The target was a DNA-binding protein from Neisseriaceae.

Target sequence: MKNKNMKKHITDLRNALYNHDLTVASEEDSPAFPAMWTLSHPYFTLPMTIAFYNVNDISVIPLHESFGCYLMEQPEISLYFTKTNRHSWQRDLTVFIKTLMQYIHSTEAKRDKVVRKDI

Starting nanobody, numbered sequentially along the chain: QVQLQESGGGLVQAGGSLRLSCAASGNTSGILYMGWYRQAPGKEREFVAGIIGSSTRYADSVKGRFTISRDNAKNTVYLQMNSLKPEDTAVYYCAAFDGLTRPVYWGQGTQVTVSS

Backbone model:
Amino acid sequence: MKNKNMKKHITDLRNALYNHDLTVASEEDSPAFPAMWTLSHPYFTLPMTIAFYNVNDISVIPLHESFGCYLMEQPEISLYFTKTNRHSWQRDLTVFIKTLMQYIHSTEAKRDKVVRKDI
Amino acid sequence: QVQLQESGGGLVQAGGSLRLSCAASGNTSGILYMGWYRQAPGKEREFVAGIIGSSTRYADSVKGRFTISRDNAKNTVYLQMNSLKPEDTAVYYCAAFDGLTRPVYWGQGTQVTVSS
Repeated sequence: MKNKNMKKHITDLRNALYNHDLTVASEEDSPAFPAMWTLSHPYFTLPMTIAFYNVNDISVIPLHESFGCYLMEQPEISLYFTKTNRHSWQRDLTVFIKTLMQYIHSTEAKRDKVVRKDI
Repeated sequence: QVQLQESGGGLVQAGGSLRLSCAASGNTSGILYMGWYRQAPGKEREFVAGIIGSSTRYADSVKGRFTISRDNAKNTVYLQMNSLKPEDTAVYYCAAFDGLTRPVYWGQGTQVTVSS
């Protein structure tokens, strides 16, 4: 039987990304989770990869009811879902998306300066 | 806590090869992600390669030249760097993420210098 709470929260993440024009362009599967999502944006071209992992080796939280993810290009941009933090999930997701979008905009501004120098 | 120690850096001629190692010690239970990042003088730190489980990712600039691998028994990740270019000159940092905390663990870095 699939863990409905974990599938819902992965869906929440996908929807939150989509609401900021970030789509999953490709996925690498793992035995339990999406292993990696490559994201695309209609305007921004920087590489963006969300890596997923099981939150395992935790005596308090069952393996199949939790996950983590992070941006491989900037791993401090990360997000967790566990039973112990389920009440903060929407806040944590909002912070993750905000931090991700701040990173994207800052990074694209630097790349845009380089392109303009060539003009 | 986790300590990461990089090794294998040095001076190499363009076209040459180096193999970097990153050994994790301390409370290493639960480390799932390990990766390599680099920072050249005056530039921001950039992603080079990462591994989680059997899945690997590479920056476009190193695909086909660099290979990341992992020895879980030794809690060690490797970066085989072939066909080195002067543009690969940087301090290379190992990173590890344990899945229980928000902080990423970072090594102290190892210098790689590629001369023409």

All structures and outcomes here were computed rather than measured, with each swap's effect inferred from a predicted interface.

Carrying L32->I and Y33->R, the nanobody was predicted to bind more weakly than the starting template. In CDR1, L32 had rested on target Y53, and Y33 on target Y70 and M72. The variant could not be placed reliably. A charge may have suited that largely nonpolar surface poorly, but neither swap was isolated.

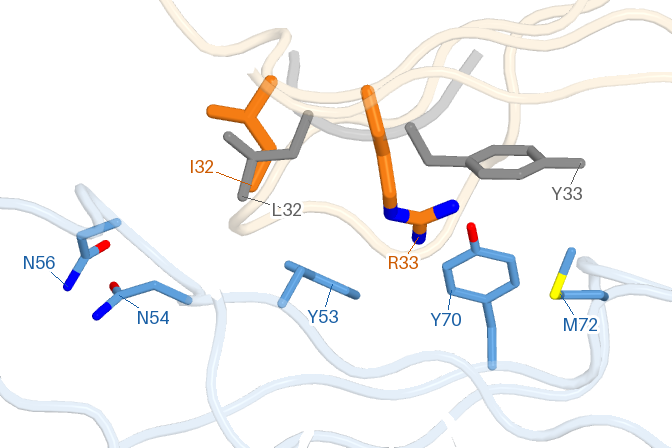
Y33->R and L32->I by target Y53, Y70 and M72, with old side chains gray, new ones orange and target residues blue. Each close-up shows one of several predicted models, with close polar atoms joined by dashes; the description keeps to bonds found in a majority of the models.

The Y33->I, F97->P variant was a stronger predicted binder and became the template. I33 made no consistent contact, while P97 in CDR3 kept target Y70 but gave up phenylalanine's contacts with Y53 and S78. Binder Y37 gained target M72, and binder I52 gained A51 and F52. Removing two bulky rings may have let their neighbours settle closer.

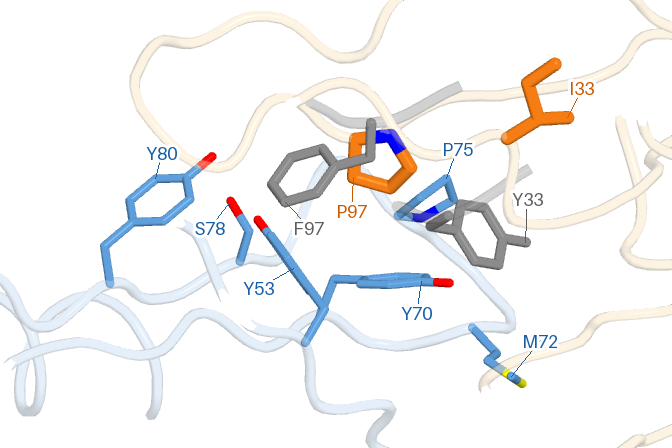
F97->P and Y33->I near target Y53, Y70 and M72.

With G50->D and G99->L, predicted binding fell sharply. G50 in CDR2 had grazed target M72, and the G99 backbone had hydrogen-bonded to target Y53. No dependable pose emerged. Either side chain might have crowded its site, and aspartate would be costly to bury beside methionine.

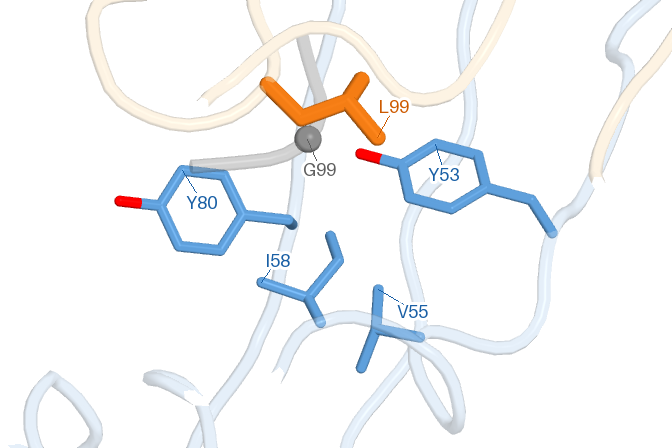
G99->L near target Y53, V55, I58 and Y80.

After R57->S and D98->T, the modelled interface was about as stable as before, and the template stayed. R57 in CDR2 had lain against target M36, T49 and M72 and hydrogen-bonded to T38; serine only brushed T49 and E73. Binder position 98 remained peripheral. The pose shifted, and new contacts from binder I52 to target M36 and M72 perhaps compensated.

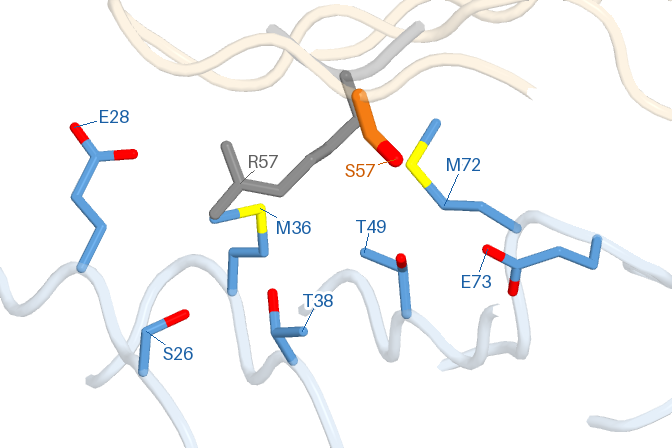
R57->S near target M36, T38, T49 and M72.

G99->P and V104->L together strengthened predicted binding, and both entered the template. Position 99 traded its backbone hydrogen bond to target Y53 for packing against N54, V55 and N56. L104 kept target P75 and exchanged E76 for Y70, a better chemical match for a hydrocarbon side chain. The pose moved, bringing binder I52 onto target M36 and M72. Proline may also have stiffened CDR3.

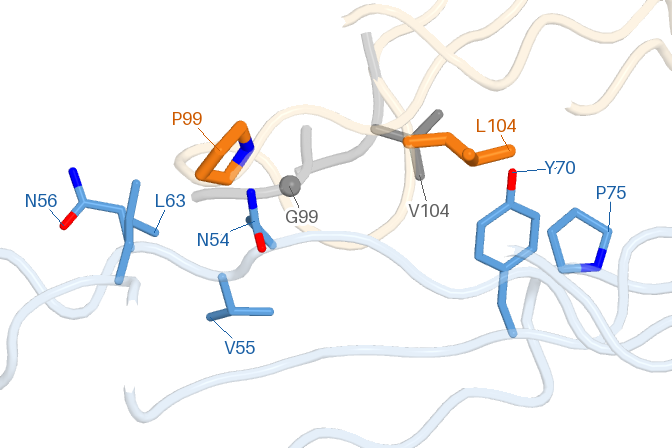
G99->P and V104->L near target N54, V55, N56, Y70 and P75, with the old binder overlaid on the new pose.

Carrying P99->G and P103->D, the nanobody was expected to bind more weakly than the template. Glycine only skimmed the target's N54 to N56 loop, and aspartate lost the hold P103 had on target Y53 and S78. Lost packing and a floppier CDR3 were both plausible causes.

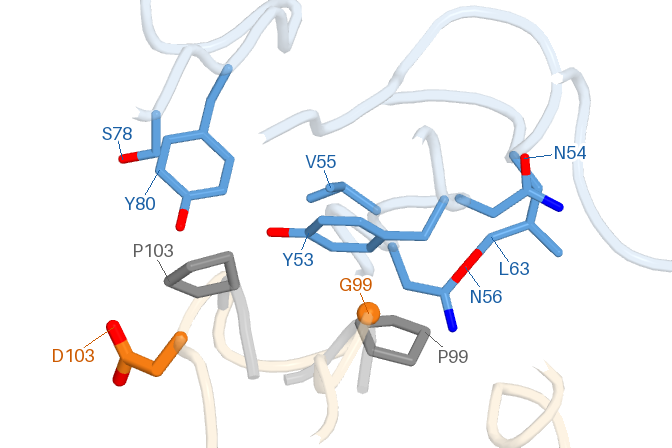
P99->G and P103->D near target Y53, N54, V55, N56 and S78.

The I52->W, R102->G variant was a much weaker predicted binder. I52 had contacted target A35, M36 and M72, whereas tryptophan, despite its size, held only M36. Glycine lost the contact between R102 and target V55, and neighbouring binder P103 left target S78. Both CDR2 and CDR3 lost packing, so either could have been responsible.

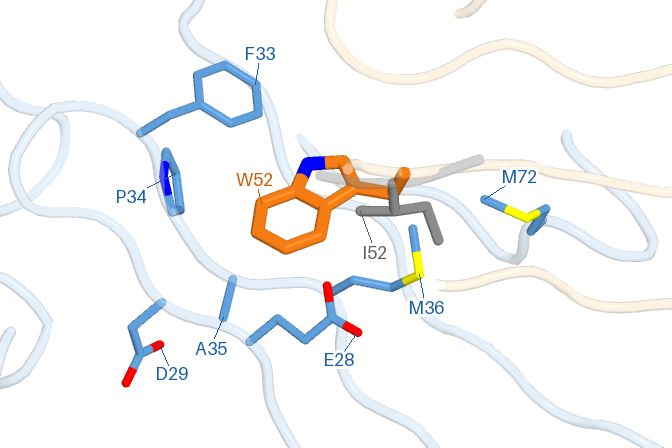
I52->W near target A35, M36 and M72.

With L32->I and D98->E, predicted binding stayed put, as did the template. Before and after, position 32 merely brushed target A35, and position 98 target Y53. These conservative swaps at the rim hinted that arginine had been the problem in the first variant, although the template had since changed.

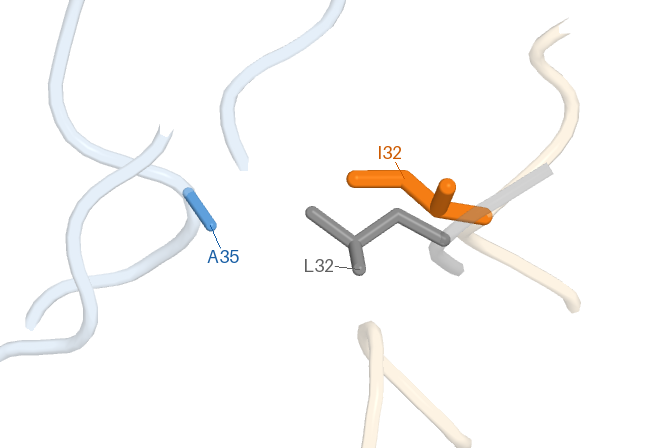
L32->I beside target A35.

After S54->G and P103->I, the computed interface was about as stable as the template's, and neither swap was kept. Position 54 lost a backbone hydrogen bond to target E28, and position 103 lost target Y53 and S78. In the shifted pose, binder M34 reached target Y70 while binder L104 left it for E76. The contacts did not readily explain why these losses were tolerated.

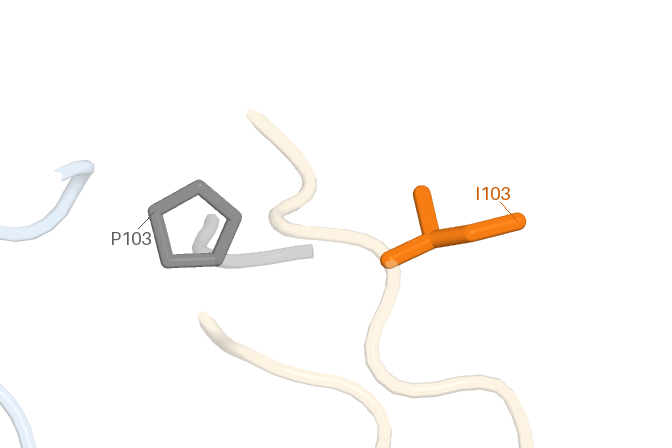
P103->I with the old binder overlaid on the new pose and no target residue close enough to draw.

S55->Q made predicted binding stronger and joined the template. Serine in CDR2 had hydrogen-bonded to target E28; the longer glutamine lay against M36 instead, and binder R102 gained target Y53. Covering methionine may have been worth more than an exposed hydrogen bond, for which water competes.

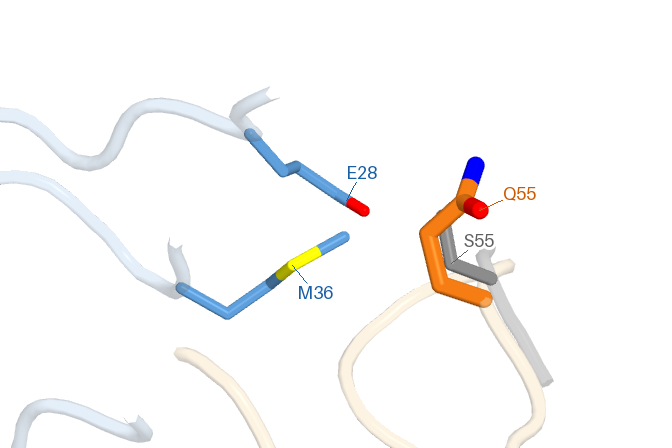
S55->Q near target E28 and M36.

Carrying R57->H and L104->Q, the nanobody was predicted to bind far more weakly. Position 57 moved from target M72 to M36 and T49. The polar Q104 kept target P75 but lost Y70, and binder R102 and P103 also shed contacts. A new salt bridge from binder R45 to target E76 apparently could not offset the loosened CDR3.

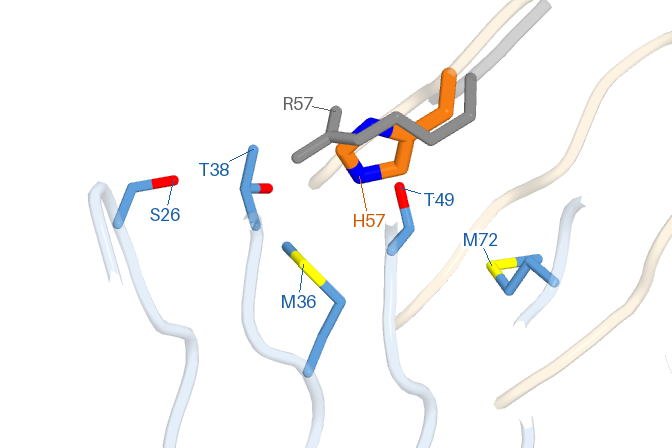
R57->H near target M36, T49 and M72.

The P97->V variant was a much weaker predicted binder. Proline had sat against target Y53 and Y70, but valine met P75 and E76 in a different pose. Since the two residues are similar in size, proline's ring and restricted backbone probably helped position CDR3.

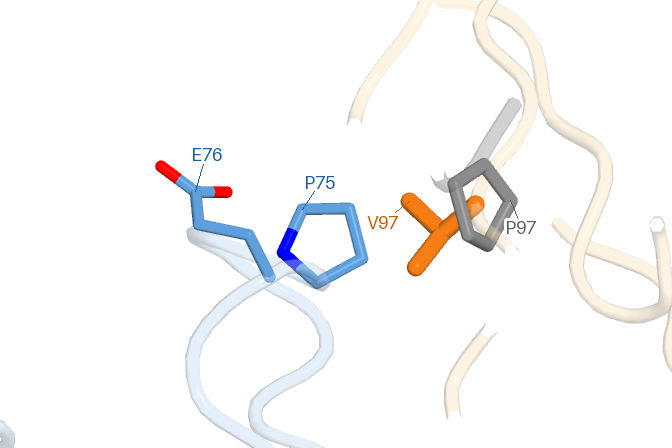
P97->V near target P75 and E76, with the old binder overlaid on the new pose.

With R57->S and L104->Y, predicted binding dropped steeply. R57 had touched target M72, and L104 target Y70 and P75, but the variant had no trustworthy pose. Serine at 57 had been tolerated in an earlier pair, so suspicion fell on tyrosine, perhaps too bulky for leucine's place.

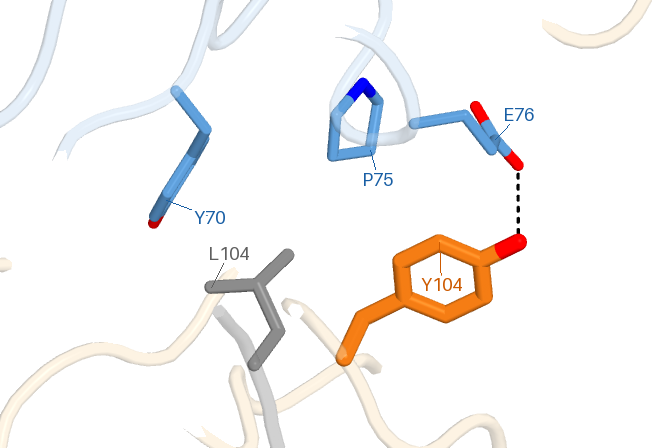
L104->Y near target Y70, P75 and E76.

After R57->L and P103->L, the modelled interface was less stable. L57 kept target M72 and added T49, but L103 lost proline's contacts with target Y53, Y70 and S78, and binder R102 slipped off Y53. This suggested a cost in CDR3, though isoleucine at 103 had been tolerated in another context.

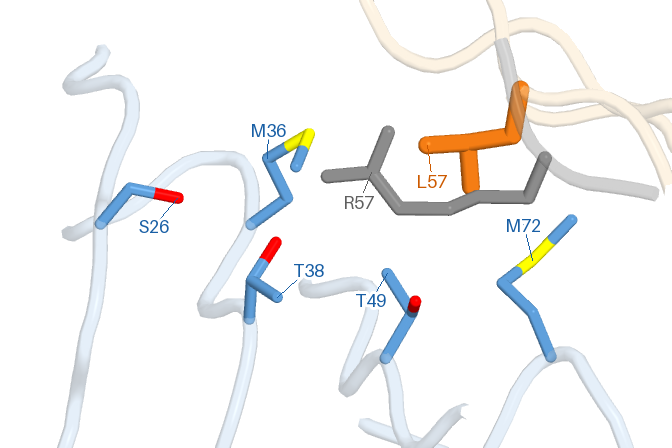
R57->L near target T49 and M72.

G50->V and Q55->M made predicted binding much weaker. Valine pressed on target M72, which glycine had only grazed, and position 55 moved from target M36 to E28. As the pose shifted, binder I52 lost M72 and binder P97 lost Y70. Valine may have wedged the surfaces apart, but its effect was not isolated.

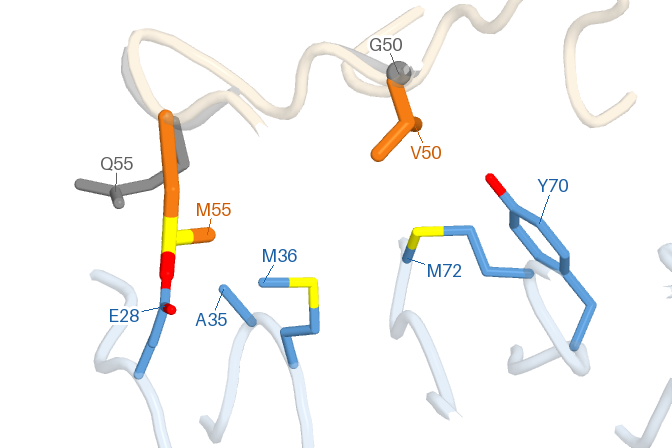
Q55->M and G50->V near target E28, M36 and M72, with the old binder overlaid on the new pose.

Carrying I33->Y, the nanobody was expected to bind far more weakly. Isoleucine had lightly touched target A35, F52, Y70 and M72. The restored tyrosine packed against A51, Y70 and M72, but binder R102 lost target Y53, V55 and Y80. Better local packing seemed to come at the expense of CDR3.

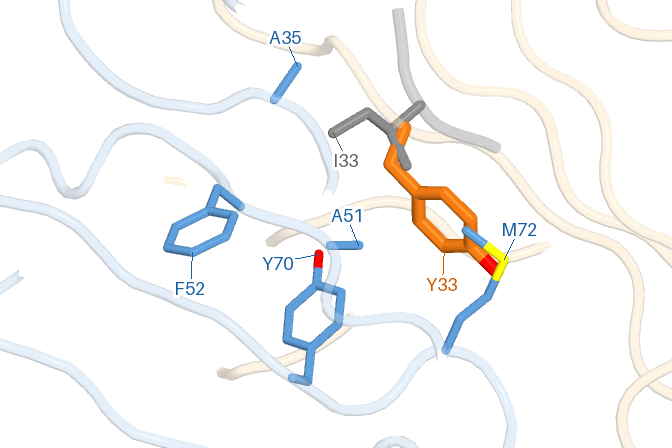
I33->Y near target A51, Y70 and M72.

The I33->T variant was about level with the template in predicted binding and was not kept. Threonine, branched like isoleucine but smaller and more polar, still brushed target Y70 and M72. Compactness apparently mattered more here than hydrophobicity.

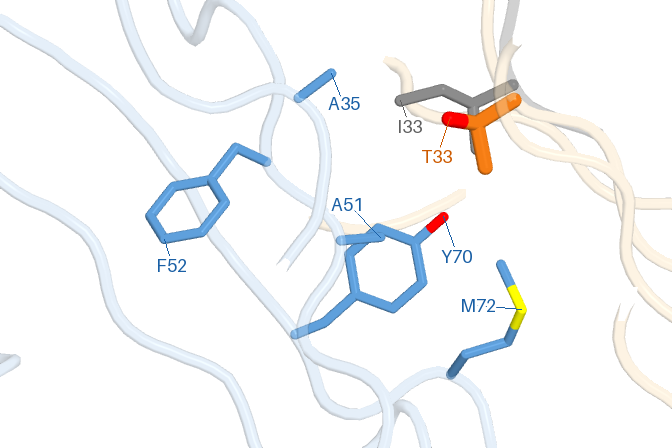
I33->T near target A35, F52, Y70 and M72.

The best design carried Y33->I, S55->Q, F97->P, G99->P and V104->L. It had a confidently modelled interface and was predicted to bind far better than the start.

Final sequence: QVQLQESGGGLVQAGGSLRLSCAASGNTSGILIMGWYRQAPGKEREFVAGIIGSQTRYADSVKGRFTISRDNAKNTVYLQMNSLKPEDTAVYYCAAPDPLTRPLYWGQGTQVTVSS

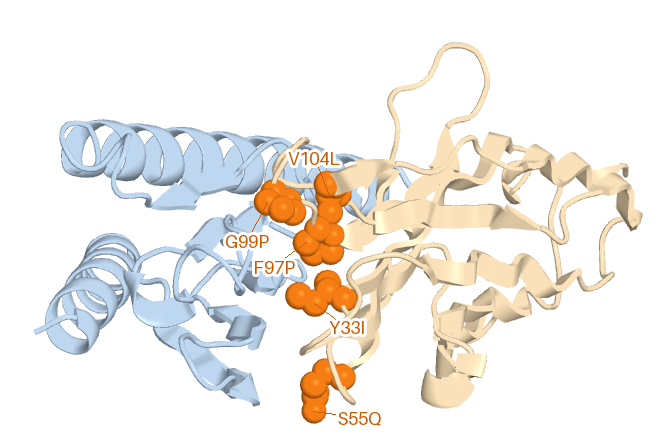
The final complex, target pale blue and binder pale orange, with side chains changed from the start as orange spheres.

The predictions favored compact packing on two neighbouring target patches. Around target Y53, V55, Y70 and P75, they favored a proline-rich CDR3: P97 on the tyrosines, P99 on V55 and N56, and aliphatic L104 between Y70 and P75. Binder R102 and P103 added to this cover, though P103 was replaceable in one pairing. Around target A35, M36 and M72, they favored branched, nonpolar I52 and the reach of Q55, with framework Y37 and F47 also contacting M72. Binder position 33 did best with a compact side chain, while 32 and 98 tolerated modest changes.

The clearest swaps to avoid were tyrosine at binder position 33 and valine at 97. Evidence from paired swaps also argued against arginine at 33, a side chain at 50, tryptophan at 52, glycine at 102, and glutamine or tyrosine at 104. Throughout, a new local contact counted for little in the predictions when CDR3 lost its hold on the target's tyrosines.